Scientist: The target is a bacterial methylated-DNA-[protein]-cysteine S-methyltransferase DNA binding domain-containing protein: MQPFTRAVIEQIKSIPPGKVMTYGGVAAAAGSPRAARQVVRILHSMSAKYELPWHRVVNAKGEIALHDDESRFLQQSLLEDEGVEIGIGGRIDLAVYGI

The starting nanobody is: QVQLVESGGGPVEAGGSLRLSCAASGRIFSEGNVAWFRQAPGKEREFLSVLGWTGRIKSIADSVKGRFTMSRDPAKITVYLQMNGLKPEDTAVYYCAAFIPPISVNYEDESEYPDWGQGTQVTVSS

Numbering each chain sequentially, how does it sit?

Colleague: Its CDR3 lies against the target's helix from V40 to K49 and reaches toward loop residues W54 and L66. CDR1 meets the target's E51 and W54, while CDR2 faces acidic D68 and E70. All structures and binding changes here are computed from modelled interfaces, not measured.

Scientist: What does S104->R in CDR3 do?

Colleague: It is predicted to destabilize the complex. Serine only grazes the target's D68, and arginine settles against H44 without forming a salt bridge to that acid.

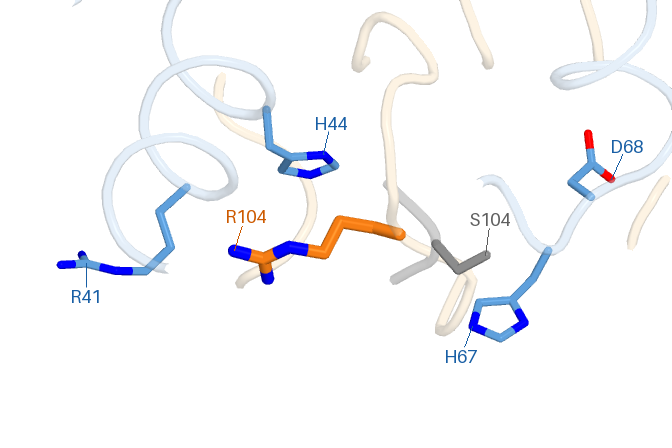
S104->R near the target's R41, H44, H67 and D68, with the old side chain gray, the new orange and target residues blue. Each close-up shows one of several predicted models, with close polar atoms joined by dashes; the discussion ignores those that don't recur across predictions.

Scientist: And K58->Q + E112->Y?

Colleague: The predicted effect is strongly negative, with no reliable pose. K58 in CDR2 forms salt bridges with the target's D68 and E70, as CDR3's E112 does with R41. Removing those charges probably hurts, but neither change can be blamed alone.

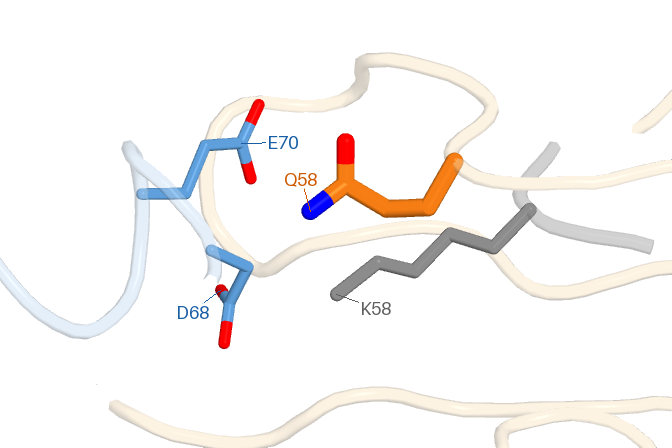
K58->Q with the target's D68 and E70.

Scientist: What about F99->Q in CDR3?

Colleague: It scores far below the incumbent. Phenylalanine rests on the target's H44, and with glutamine the binder cannot be placed confidently. Perhaps the smaller side chain supports the loop less well.

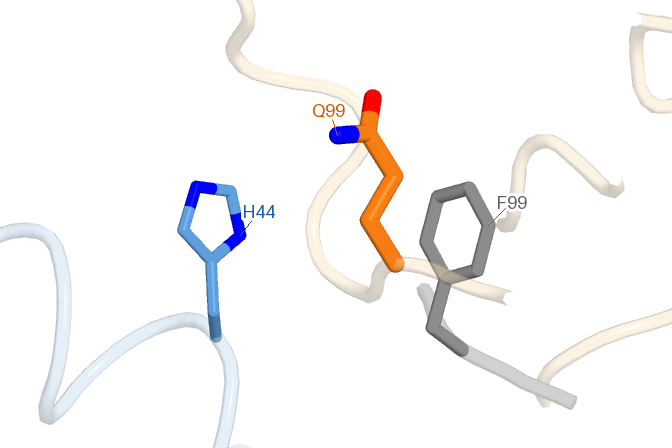
F99->Q beside the target's H44.

Scientist: Further along the loop, P102->D?

Colleague: That is predicted to bind more weakly. Proline nestles against the target's L43, W54 and L66, whereas aspartate merely brushes L66 and H67. A charge likely suits this hydrophobic patch poorly.

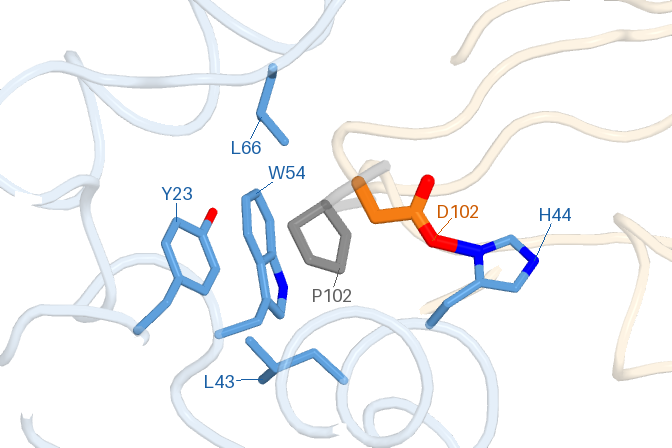
P102->D among the target's L43, W54 and L66.

Scientist: How does F99->R + I100->V fare?

Colleague: It scores level with the incumbent, so the starting design stays. Arginine lies on the target's H44 and hydrogen-bonds to its backbone, while valine gives up most of isoleucine's contact with S47 and A48. The pose shifts, and CDR2 gains contacts as CDR1 loses them, which may even out.

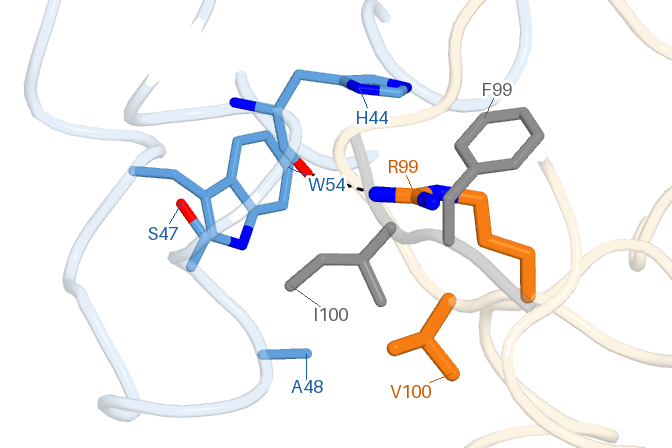
F99->R + I100->V with the target's H44, S47 and A48.

Scientist: And P102->K?

Colleague: It is predicted to destabilize the complex severely. No dependable pose emerges, so I can only infer that a positive charge is also unwelcome by the target's L43, W54 and L66.

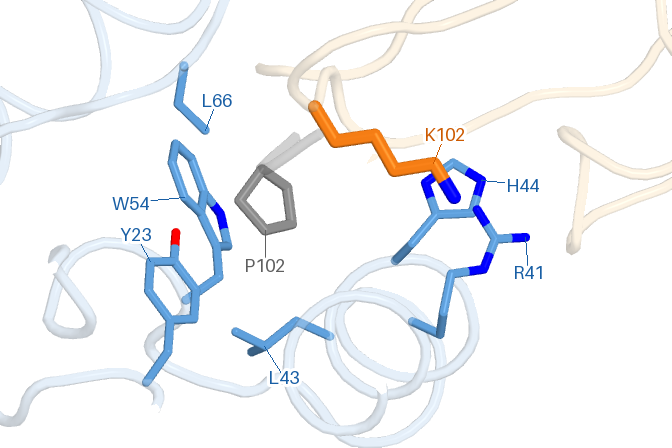
P102->K, laid onto the earlier pose, near the target's L43, W54 and L66.

Scientist: And P102->Q?

Colleague: This is predicted to bind more tightly and becomes the incumbent. Glutamine trades proline's hydrophobic contacts for packing and hydrogen bonds with the target's H44, while the binder's I103 gains contact with Y23 and A65. A neutral amide seems to offer polar bonding without the cost of a charge.

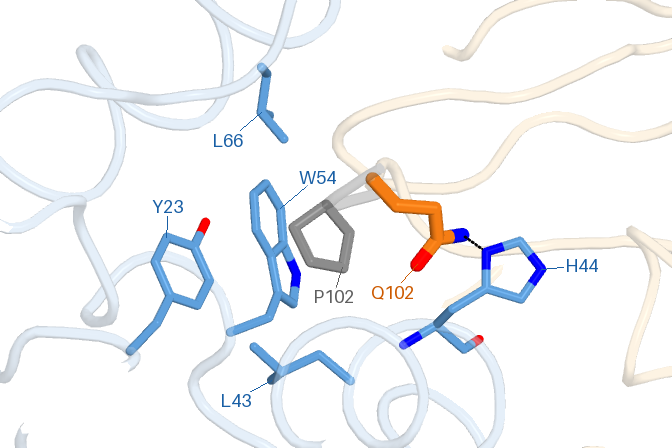
P102->Q with the target's L43, H44 and W54.

Scientist: From there, what about I28->T + T54->N?

Colleague: The pair scores far below the incumbent and has no trustworthy pose. Beforehand, I28 in CDR1 just skims the target's A48, and T54 in CDR2 hydrogen-bonds to E70. This step alone cannot separate their effects.

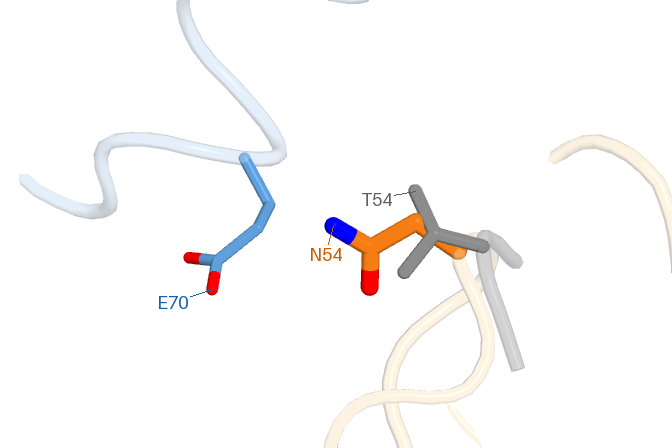
T54->N beside the target's E70.

Scientist: Then I28->T by itself?

Colleague: The predicted effect is negative. Threonine actually makes fuller contact with the target's A48, so the contacts don't explain it. The loss is smaller than the pair's, suggesting that asparagine at binder position 54 adds harm.

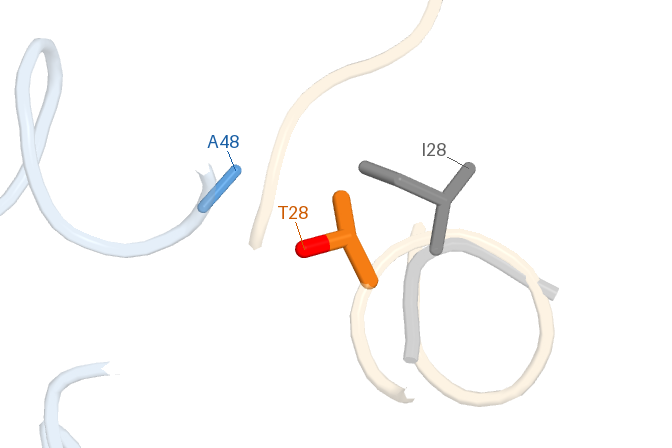
I28->T beside the target's A48.

Scientist: What does I100->L do?

Colleague: It is predicted to stabilize the complex and is carried forward. Leucine keeps isoleucine's contact with the target's S47 and A48 but leaves W54. Its shape may fit the helix better, though the contacts show no clear reason.

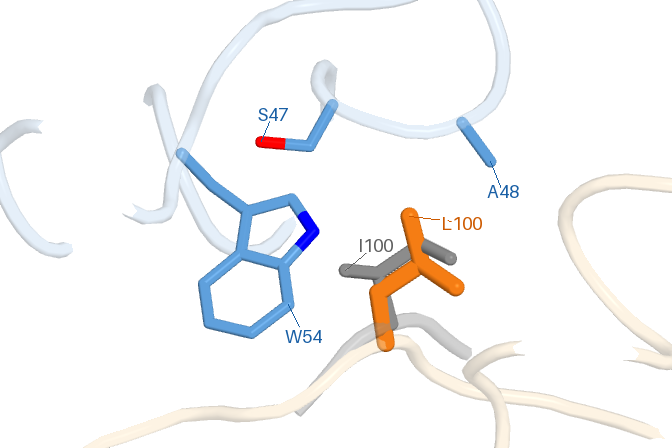
I100->L with the target's S47, A48 and W54.

Scientist: And T54->S + P101->Y?

Colleague: Together they score above the incumbent and replace it. Serine keeps hydrogen bonding to the target's E70, now through its own backbone too. Proline touches the target's W54 and S71, whereas tyrosine fills a pocket of Y23, L43, H44, W54 and L66, hydrogen-bonding to Y23 and, by its backbone, to H44. The binder's Q102 stops packing on H44. Filling the pocket looks important, but the gain belongs to the pair.

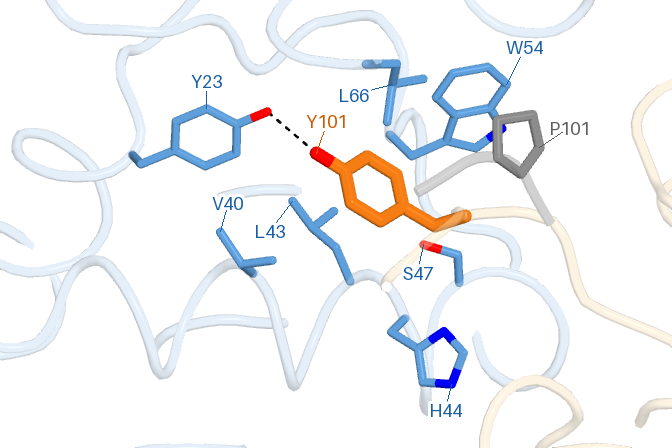
P101->Y among the target's Y23, L43, H44, W54 and L66.

Scientist: What happens with Y101->R?

Colleague: It is predicted to bind much more weakly. Arginine hydrogen-bonds to the target's Y23 and the backbone of W54 and V57, but loses packing against Y23, L43 and H44. Those bonds probably cannot repay burying a charge.

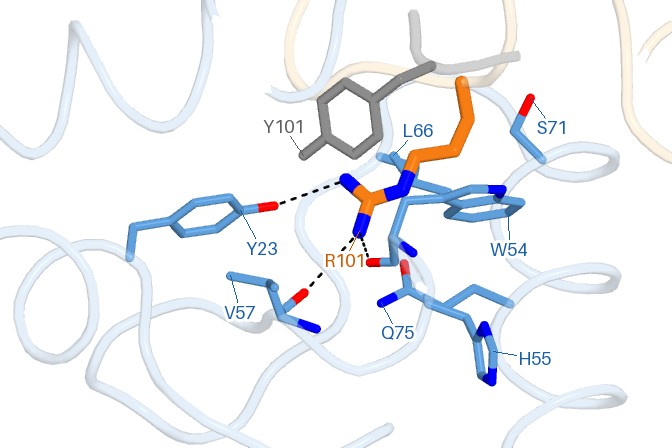
Y101->R with the target's Y23, W54, V57 and L66.

Scientist: And I103->H?

Colleague: The predicted effect is heavily negative. Isoleucine leans on the target's H44, while histidine turns to V40 and A65, and the binder's P114 also loses H44. The polar ring may disturb how the loop wraps that residue.

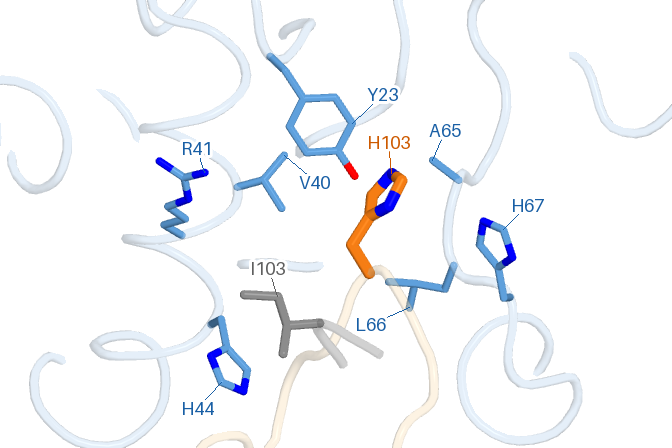
I103->H near the target's V40, H44 and A65.

Scientist: How about Y101->G?

Colleague: It falls far below the incumbent in the predictions. Glycine only grazes the target's W54 and S71, and the binder's I103 and P114 come away from H44. A vacated pocket and a looser loop are likely causes.

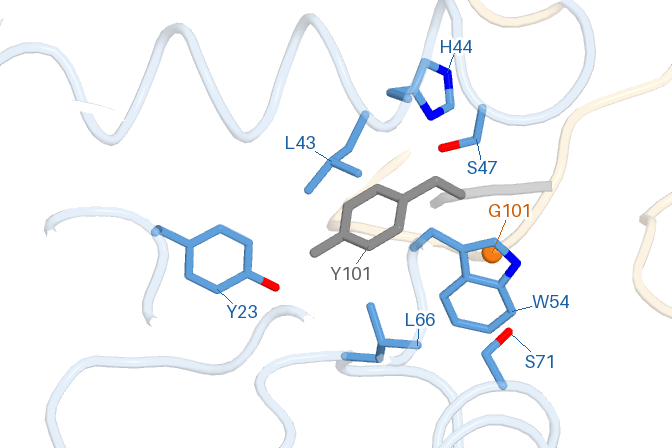
Y101->G with the target's Y23, H44, W54 and S71.

Scientist: And Y101->M?

Colleague: The predicted effect is about neutral, so tyrosine stays. Methionine packs against the target's Y23, V40, L43, W54 and L66 and keeps the backbone bond to H44. Hydrophobic filling apparently matters more than tyrosine's hydrogen bond to Y23.

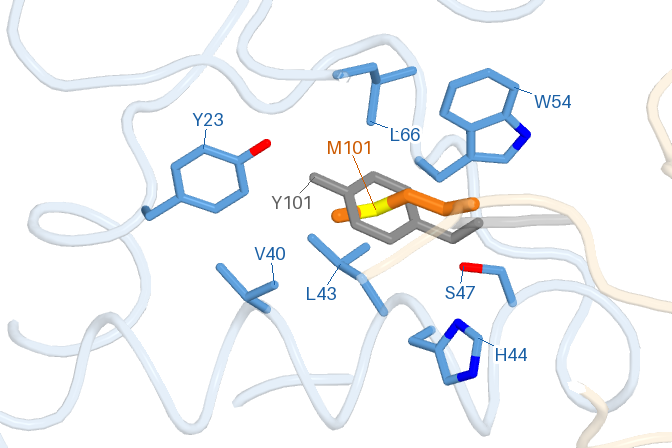
Y101->M among the target's Y23, V40, L43, W54 and L66.

Scientist: What about I103->G?

Colleague: That is predicted to destabilize the complex, though less than histidine. Glycine hardly reaches the target's L66 and H67, and both it and the binder's P114 lose H44. A misfitting side chain may cost more here than none.

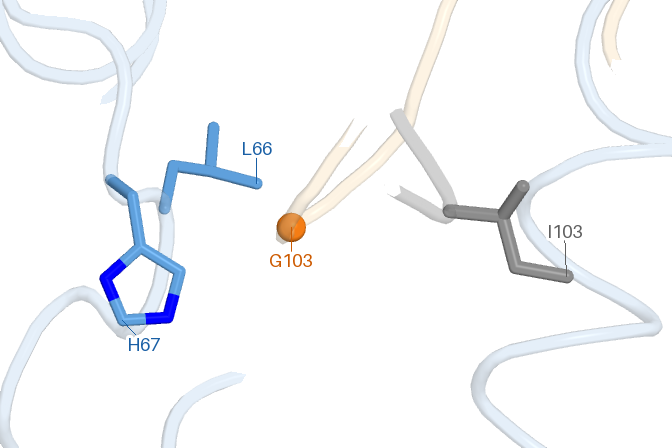
I103->G, with the old binder laid onto the new pose, near the target's L66 and H67.

Scientist: Which design comes out best?

Colleague: The one carrying T54->S + I100->L + P101->Y + P102->Q, which scores far above the start and has a confidently predicted interface. Its sequence is: QVQLVESGGGPVEAGGSLRLSCAASGRIFSEGNVAWFRQAPGKEREFLSVLGWSGRIKSIADSVKGRFTMSRDPAKITVYLQMNGLKPEDTAVYYCAAFLYQISVNYEDESEYPDWGQGTQVTVSS

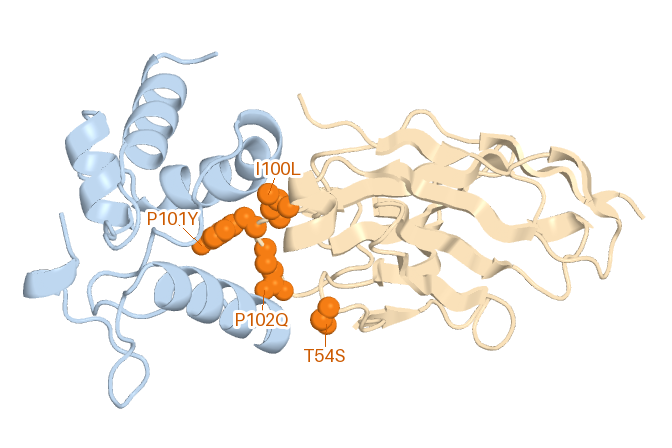
The final complex, with the target pale blue, the binder pale orange and the changed side chains as orange spheres.

Scientist: So what does this target want from a binder?

Colleague: The predictions favor a large, uncharged side chain at binder position 101, tyrosine or methionine, filling the pocket around the target's Y23, L43, W54 and L66. They favor leucine at 100 against S47 and A48, isoleucine at 103 against H44, and glutamine at 102, which finally rests on D68. Facing the target's acidic D68 to E70, the best design has R56 and K58 for salt bridges and a small hydroxyl side chain at 54.

They disfavor charge at binder positions 101 and 102, arginine at 104, glycine at 101 or 103, histidine at 103, glutamine at 99, threonine at 28, and removing the charges of K58 and E112 together.